The binder covers one face of a helix on its target, a dihydroneopterin aldolase from Alphaproteobacteria, along with a neighbouring strand and nearby loop residues. Aspartates lie at one end of this face, while small alanines and long arginines occupy much of the rest.

The target sequence is: MTTRDRIFVRDFVLPAEIGIYGHEFGRTQKVRFNVTVELAGSTRGARDLTTVMSYDIVTDAIRAILARGHIQFVEMLAEEIADAVLADERAACVHVRVEKLEIIDGGVGVEIVRERRAPGG

The binder is a nanobody that starts as: QVQLQESGGGLVQAGGSLRLSCAASGSIGSIIFMGWYRQAPGKQREFVAISLPKSTIYAGSVKGRFTISRDNAKNTVYLQMNSLEPEDTAVYYCNVMDLDGRYWGQGTQVTVSA

Co-folded model of the target and the binder:
Amino acid sequence: MTTRDRIFVRDFVLPAEIGIYGHEFGRTQKVRFNVTVELAGSTRGARDLTTVMSYDIVTDAIRAILARGHIQFVEMLAEEIADAVLADERAACVHVRVEKLEIIDGGVGVEIVRERRAPGG
Amino acid sequence: QVQLQESGGGLVQAGGSLRLSCAASGSIGSIIFMGWYRQAPGKQREFVAISLPKSTIYAGSVKGRFTISRDNAKNTVYLQMNSLEPEDTAVYYCNVMDLDGRYWGQGTQVTVSA
């Protein structure tokens, strides 16, 4: 059995325009992101920054998605993050957790896992 | 807290160029992004170009024609608009998001005549 090396972004909190209820529009609320990327290749002996995927790609993808407009559902936000991460060929699988922090004393949200599709299928 | 001052809009013929500027003042600590958005009459506001800490993104309709840049020392973001088309006619808005919220400028009109 082979396990993949991982990079991650843990407990990244940003203000986000998100939600479907009227009081959620026109304002931000704190959202916590946890993203783990299983790499297609090994980090062993990396001599070139382009060999290992940068976690900056993940954090900038999140910022880009939030910048484009209001997001209705945490599920949509998680899917968009996964799609953006998997656009990089160095990512084989991504684990995304998105939590709204202002609903309760804690987080509520969604967690998804998405794998790169095999060619042809 | 954060105030945005836009400039550089106006009337230009198709194929021409304009450069928009947006100066941010006030408490501008942890900026998450700065960017440009536009709204044509009867349409929803759409993003045009966004400057992120490590990258930039462009709407497909402007990629290759528009360039966003920023001067961090002056807290100013620019939008160089080349090869303008009548479809680029809109009010252009500057936007900044920091950890406290999202701030919009009042907008500057860009009109591209055929």
């Amino acid at each position: 059995m082979t396990t993949r090396d991982r990079i991650f972004v843990r407990d990244f909190v940003l203000p986000a325009e998100i939600g479907i209820y009227g009081h959620e529009f026109g304002r931000t609320q704190k959202v916590r992101f946890n993203v783990t990327v299983e790499l297609a290749g090994s980090t062993r002996g990396a001599r070139d920054l382009t060999t290992v995927m940068s976690y900056d790609i993940v954090t900038d993808a999140i910022r880009a998605i939030l910048a484009r407009g209001h997001i209705q559902f945490v599920e949509m936000l998680a899917e968009e993050i996964a799609d953006a991460v998997l656009a990089d060929e160095r990512a084989a699988c991504v684990h995304v957790r998105v939590e709204k922090l202002e609903i309760i004393d804690g987080g509520v949200g969604v967690e998804i896992v998405r794998e790169r599709r095999a060619p042809g299928g | 807290q954060v105030q945005l001052q836009e400039s550089g809009g106006g009337l230009v013929q198709a194929g021409g160029s304009l450069r928009l500027s947006c100066a941010a003042s006030g408490s501008i600590g942890s900026i998450i992004f700065m960017g440009w958005y536009r709204q044509a009459p009867g349409k929803q506001r759409e993003f045009v170009a966004i400057s992120l800490p490590k990258s930039t993104i462009y709407a497909g309709s402007v990629k290759g024609r528009f360039t966003i840049s920023r001067d961090n020392a002056k807290n100013t973001v620019y939008l160089q608009m080349n090869s303008l088309e009548p479809e680029d006619t809109a009010v252009y808005y500057c936007n900044v998001m920091d950890l406290d919220g999202r701030y919009w400028g009042q907008g500057t009109q860009v009109t591209v005549s055929a």

Every structure and outcome described here is computed, not measured. Residues are numbered sequentially along each chain, not by an antibody scheme. Each step mutates the best design so far, called the parent, and is compared with it.

## Step 1: Position 57

In the binder's CDR2 loop, the mutation is isoleucine 57 to glutamate. The isoleucine rests against the target's Ala64 and Arg68. Predicted affinity rises, and this variant becomes the parent. Glu57 forms a salt bridge with Arg68, which probably outweighs the lost packing, including that of the binder's Phe47 against the same arginine.

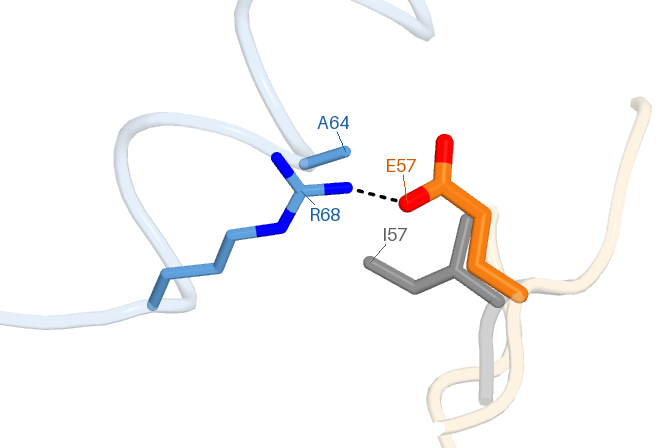
Isoleucine 57 to glutamate beside Ala64 and Arg68, with the old side chain gray, the new one orange and target residues blue. Dashes in these pictures mark polar contacts in a single prediction; the text counts only contacts that most of the models share.

## Step 2: Position 53

Next comes proline 53 to glutamate, replacing a CDR2 ring that touches the target's Arg63. Computed binding goes down sharply. Glu53 finds no steady partner, and the binder's Lys54 and Ser55 lose their hydrogen bonds to the target's Asp60. Removing proline may loosen the loop, and the new negative charge may also repel Asp60.

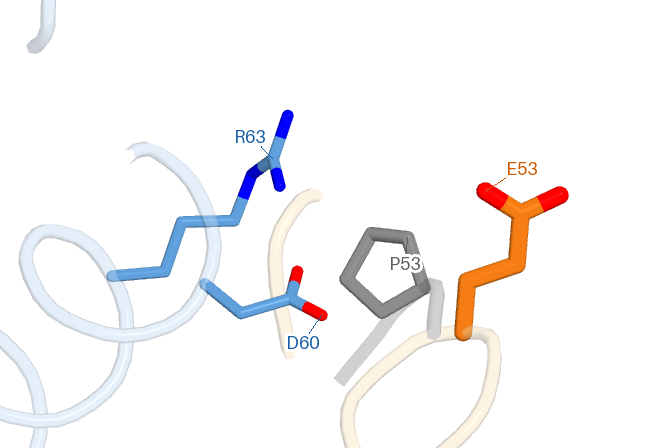
Proline 53 to glutamate, near the target's Asp60 and Arg63.

## Step 3: Positions 53 and 55

This step pairs proline 53 to serine with serine 55 to threonine. The proline meets the target's Arg63, while Ser55 hydrogen-bonds to the target's Asp60 through both backbone and side chain. The modelled interaction gets weaker. Thr55 keeps those bonds, and Ser53 gains a backbone bond to Asp60 but leaves Arg63. Losing proline's rigidity could be responsible, though threonine's effect cannot be separated.

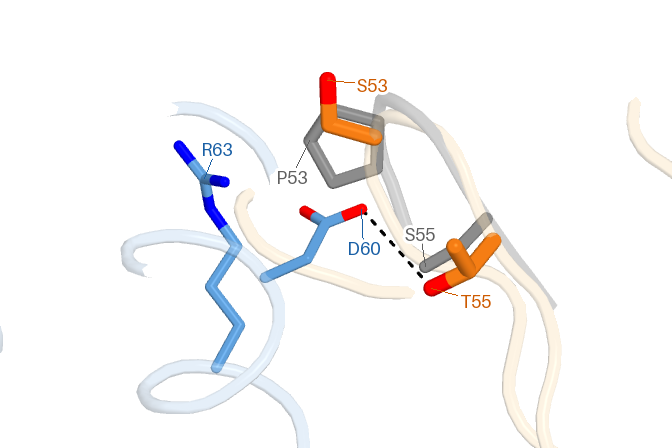
Proline 53 to serine and serine 55 to threonine, with the target's Asp60 and Arg63.

## Step 4: Position 52

Mutating leucine 52 to serine shortens a CDR2 side chain that lies across Asp60, Arg63 and Ala64 of the target helix. Predicted affinity falls steeply. The binder can no longer be placed reliably, so its new contacts are unknown. A small polar residue probably cannot cover the surface that leucine does.

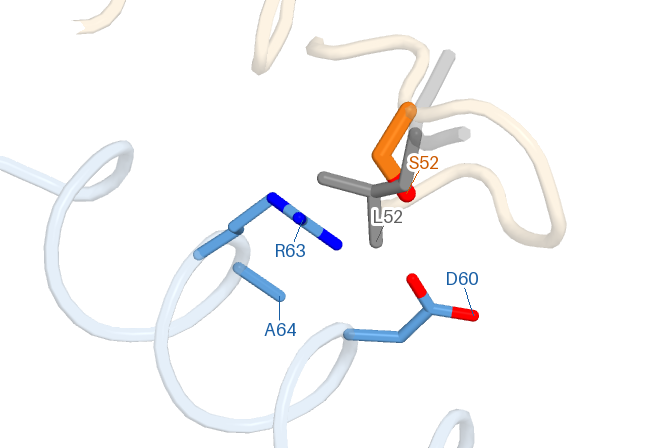
Leucine 52 to serine, facing the target's Asp60, Arg63 and Ala64.

## Step 5: Position 53

Changing proline 53 to arginine puts a positive charge where the ring touches the target's Arg63. The mutation is predicted to be harmful. Arg53 still contacts Arg63 and adds a backbone hydrogen bond to the target's Asp60, but the two arginines bring like charges together. Repulsion and a more flexible backbone are both plausible costs.

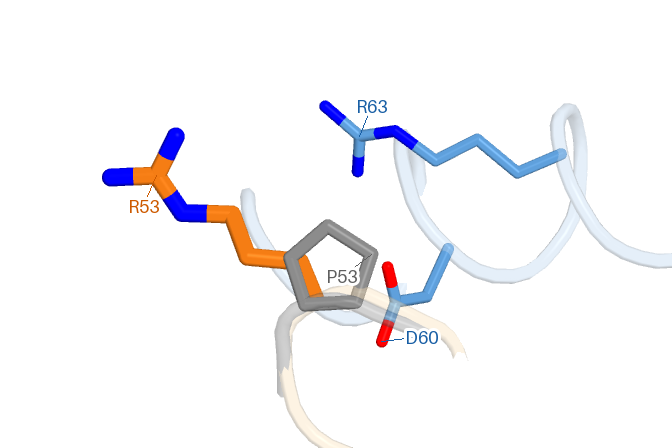
Proline 53 to arginine, beside the target's Asp60 and Arg63.

## Step 6: Position 55

With serine 55 to tyrosine, an aromatic ring replaces the small CDR2 residue that hydrogen-bonds to the target's Asp60. The modelled interaction gets much weaker, and no dependable arrangement of the complex emerges. Tyrosine also has a hydroxyl, but probably holds it too far from the backbone to stand in for serine's.

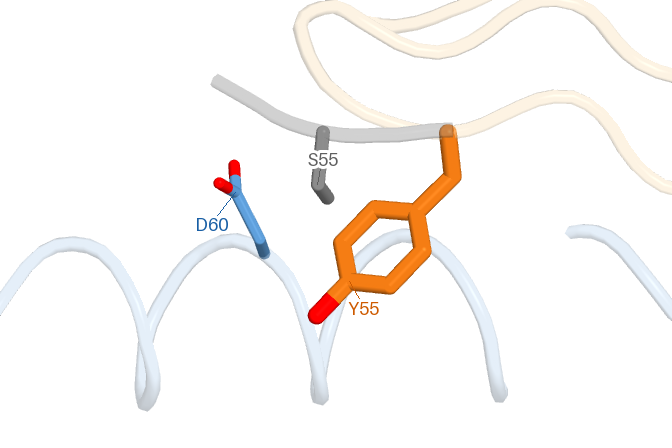
Serine 55 to tyrosine, with the target's Asp60.

## Step 7: Position 52

Here the mutation is leucine 52 to lysine, at the contact with the target's Asp60, Arg63 and Ala64. Predicted affinity decreases greatly, and the binder's placement becomes uncertain. Lysine has ample length, but its charged tip is likely costly to bury, especially near Arg63.

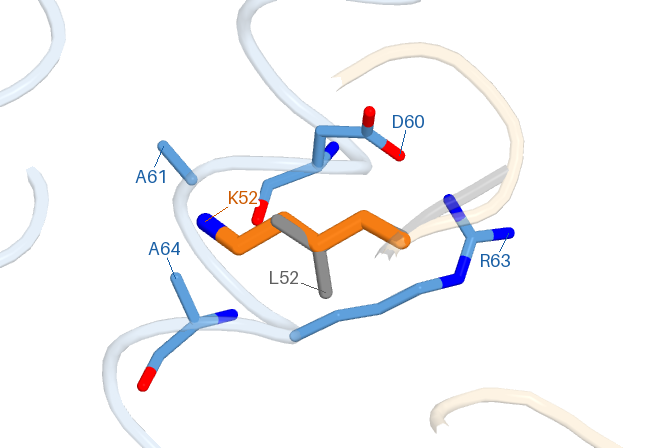
Leucine 52 to lysine, overlaid on the parent's pose near the target's Asp60, Ala61, Arg63 and Ala64.

## Step 8: Position 54

This step changes lysine 54 to phenylalanine in CDR2. The lysine leans on the target's Asp56 and makes a backbone hydrogen bond to its Asp60. Computed binding goes up, and Phe54 joins Glu57 in the parent. The backbone bond survives, the ring lies against both aspartates, and the binder's Phe47 regains contact with the target's Arg68. Lysine forms no salt bridge here despite its acidic neighbours, so broader packing seems worth more than its charge.

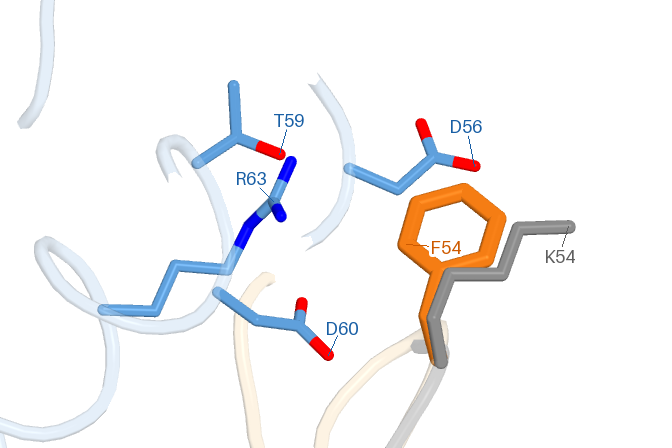
Lysine 54 to phenylalanine, near the target's Asp56, Thr59, Asp60 and Arg63.

## Step 9: Position 52

Mutating leucine 52 to phenylalanine enlarges the nonpolar group over the target's Asp60, Arg63 and Ala64. Predicted affinity falls. Phe52 keeps those partners and also reaches the target's Ala67, so the contacts alone do not explain the loss. A flat ring may fit less comfortably than a branched chain.

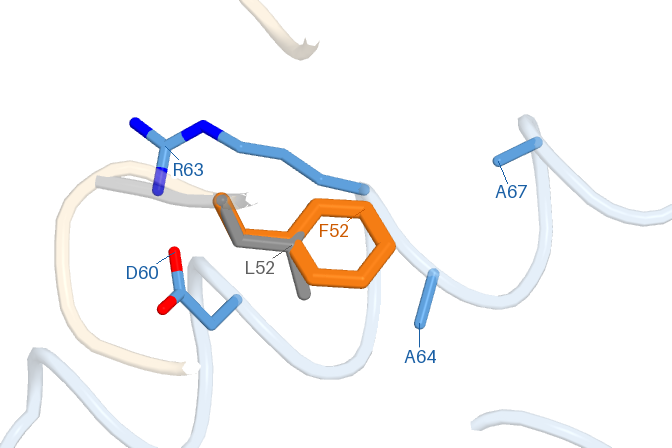
Leucine 52 to phenylalanine, with the target's Asp60, Arg63, Ala64 and Ala67.

## Step 10: Positions 52 and 53

Two neighbours change together, leucine 52 to arginine and proline 53 to tyrosine. Both original residues touch the target's Arg63, and leucine also meets its Asp60 and Ala64. The pair is predicted to be very harmful. There is no trustworthy pose to inspect, and either mutation could be responsible, given the earlier losses at each position.

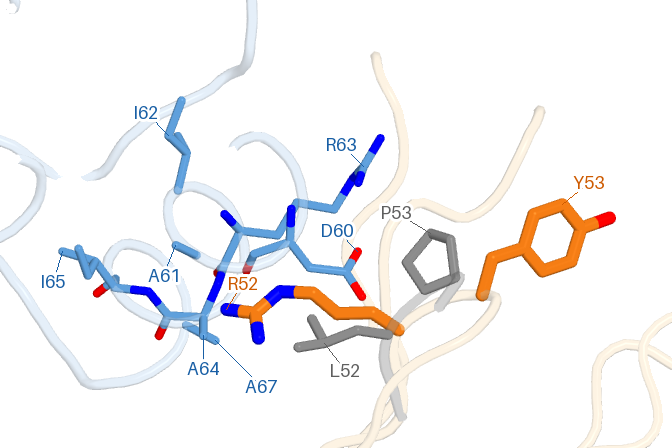
Leucine 52 to arginine and proline 53 to tyrosine, overlaid on the parent's pose near target residues including Asp60, Arg63, Ala64 and Ala67.

## Step 11: Position 102

In CDR3, the mutation is arginine 102 to glutamine. On the target, the arginine forms a salt bridge with Glu17, hydrogen-bonds to the backbone of Leu66 and Ala67, and rests against Ala67. Computed binding goes down. Gln102 only grazes this area. The binder's Ile32 loses the target's Leu14 and Pro15, and its Phe47 loses Arg68, although its Phe33 and Met97 gain contacts with Arg63 and Leu66, respectively. The cost may come from giving up arginine's contacts without a firm replacement, or from this wider rearrangement.

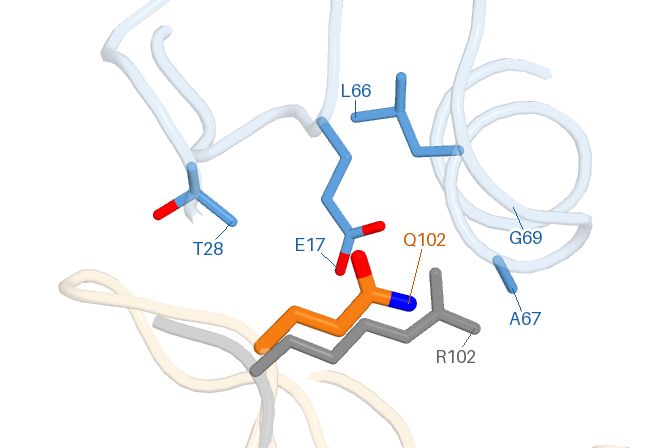
Arginine 102 to glutamine, near the target's Glu17, Thr28, Leu66 and Ala67.

## Step 12: Position 32

Changing isoleucine 32 to valine trims a CDR1 residue that touches the target's Leu14, Pro15 and Arg63. Predicted affinity holds about steady, and the parent is kept. Val32 loses only Pro15, suggesting that this particular contact contributes little.

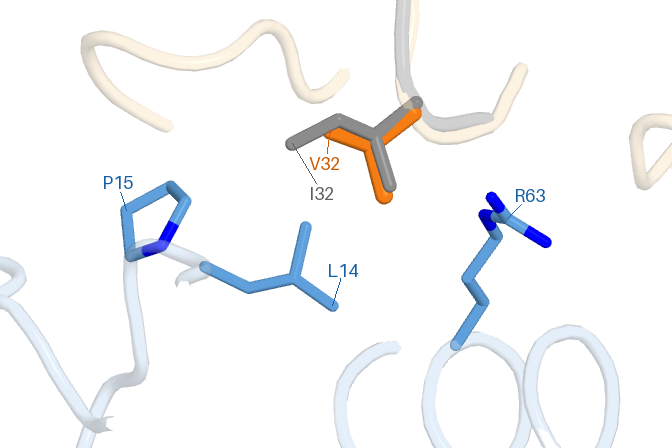
Isoleucine 32 to valine, beside the target's Leu14, Pro15 and Arg63.

## Step 13: Positions 50 and 102

This step combines isoleucine 50 to valine in CDR2 with arginine 102 to leucine. The isoleucine sits against the target's Ala67, while the arginine engages its Glu17, Leu66 and Ala67. The modelled interaction gets stronger, and both mutations pass into the parent. Val50 keeps Ala67, Leu102 lies against Glu17, and the binder's Phe33 gains contact with Leu66. Nonpolar packing may compensate for arginine's polar bonds. Neither mutation can be credited alone, but the salt bridge appears dispensable in this combination.

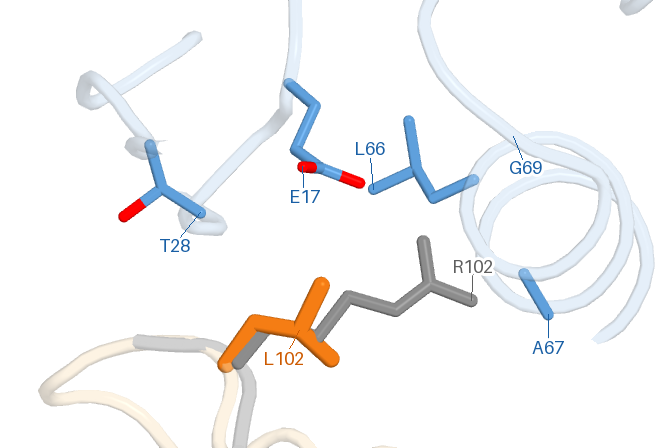
Arginine 102 to leucine, near the target's Glu17, Thr28, Leu66 and Ala67.

## Step 14: Position 97

Mutating methionine 97 to leucine alters a CDR3 contact with the target's Pro15. The change is predicted to be harmless but offers no clear gain, so Met97 stays. Leu97 meets the same proline, which apparently accepts either nonpolar side chain.

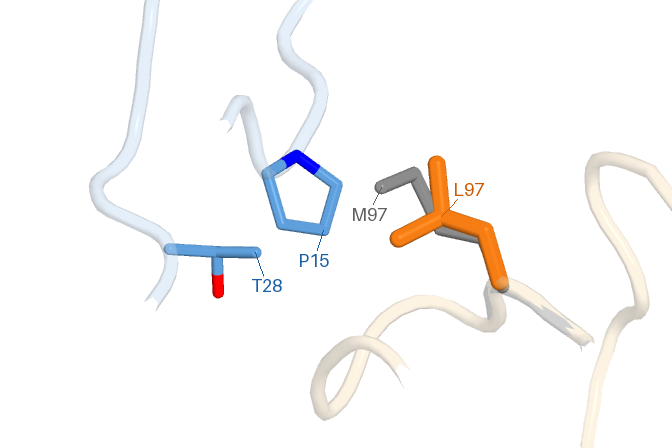
Methionine 97 to leucine, with the target's Pro15 and Thr28.

## Step 15: Positions 54 and 57

The mutations are phenylalanine 54 to tyrosine and glutamate 57 to phenylalanine. In the parent, Phe54 covers the target's Asp56 and Asp60, and Glu57 pairs with its Arg68. Predicted affinity decreases. Tyr54 preserves the old contacts, whereas Phe57 trades the salt bridge for contact with the target's Ala64. That trade is the likelier cause, though neither mutation is tested alone.

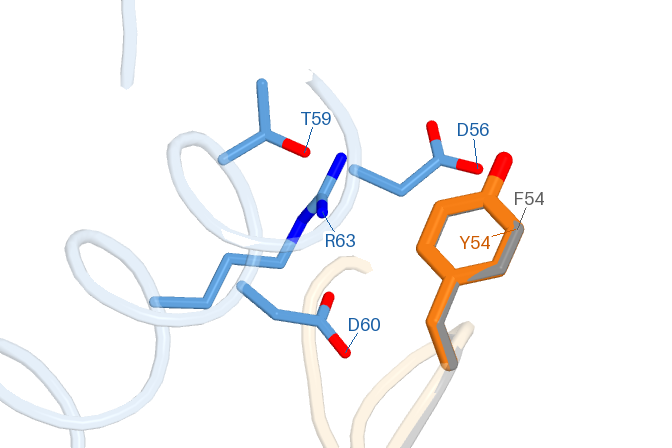
Phenylalanine 54 to tyrosine, near the target's Asp56, Thr59, Asp60 and Arg63.

## Step 16: Position 32

Isoleucine 32 to valine returns, now in a parent carrying Val50 and Leu102. The isoleucine still touches the target's Leu14, Pro15 and Arg63. Computed binding is essentially unchanged, and Ile32 is retained. Valine again gives up just Pro15, so this site seems to tolerate the shorter chain in both backgrounds.

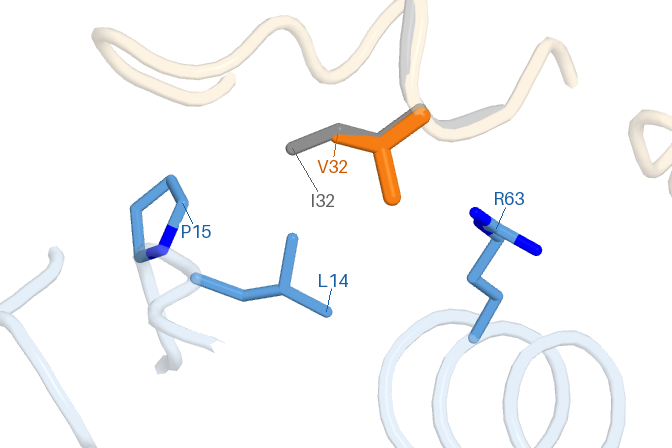
Isoleucine 32 to valine, with the target's Leu14, Pro15 and Arg63.

## Step 17: Position 98

Changing aspartate 98 to glutamine removes the charge from a CDR3 residue that merely brushes the target's Pro15. The modelled interaction stays about the same, and the parent stands. Gln98 is equally peripheral, which probably explains the result, although the binder's Met97 picks up contact with the target's Thr28.

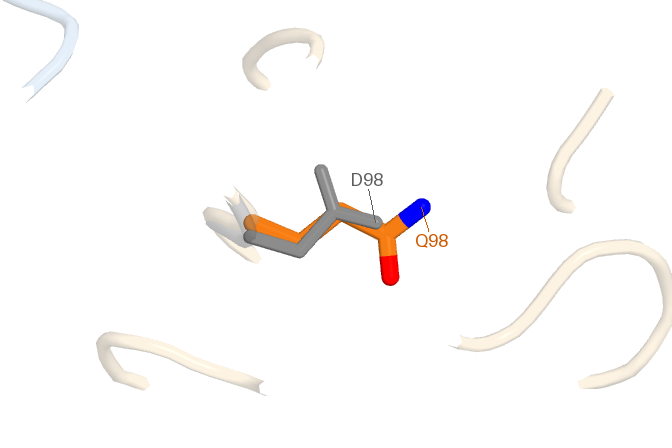
Aspartate 98 to glutamine, with no target residue close enough to draw.

## What the predictions favor

The best design comes from step 13 and carries Val50, Phe54, Glu57 and Leu102. Its predicted affinity is far above that of the starting nanobody, and its interface is modelled with confidence.

Its sequence is: QVQLQESGGGLVQAGGSLRLSCAASGSIGSIIFMGWYRQAPGKQREFVAVSLPFSTEYAGSVKGRFTISRDNAKNTVYLQMNSLEPEDTAVYYCNVMDLDGLYWGQGTQVTVSA

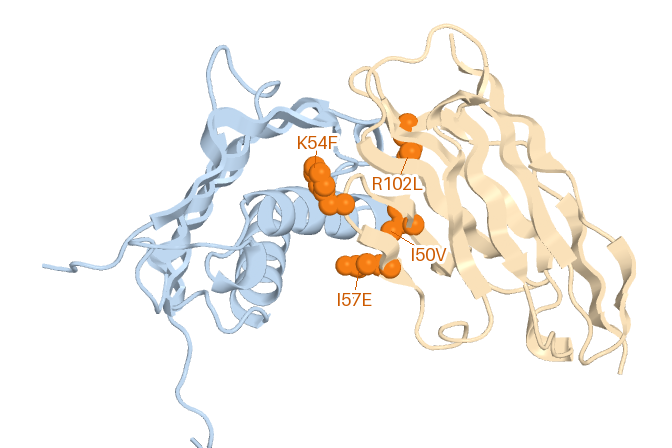
The whole final complex, with the target pale blue, the binder pale orange and side chains that differ from the start as orange spheres.

The predictions favor a CDR2 loop fitted closely to the target helix. They prefer leucine at binder position 52, proline at 53 against Arg63, an aromatic ring at 54 over Asp56 and Asp60, a small hydrogen-bonding residue at 55 for Asp60, and glutamate at 57 opposite Arg68. The binder's Phe33, Tyr37, Phe47 and Val50 surround the end of the helix, with Tyr37 hydrogen-bonding to the backbone of the target's Ala67.

Toward the target's strand, there is more freedom: isoleucine or valine serves at binder position 32, and methionine or leucine at 97. Leucine at 102 is favored together with Val50. The changes to avoid, by these predictions, are replacing Pro53, putting a polar, charged or aromatic residue at 52, introducing a bulky ring at 55, and leaving only glutamine's faint contact at 102.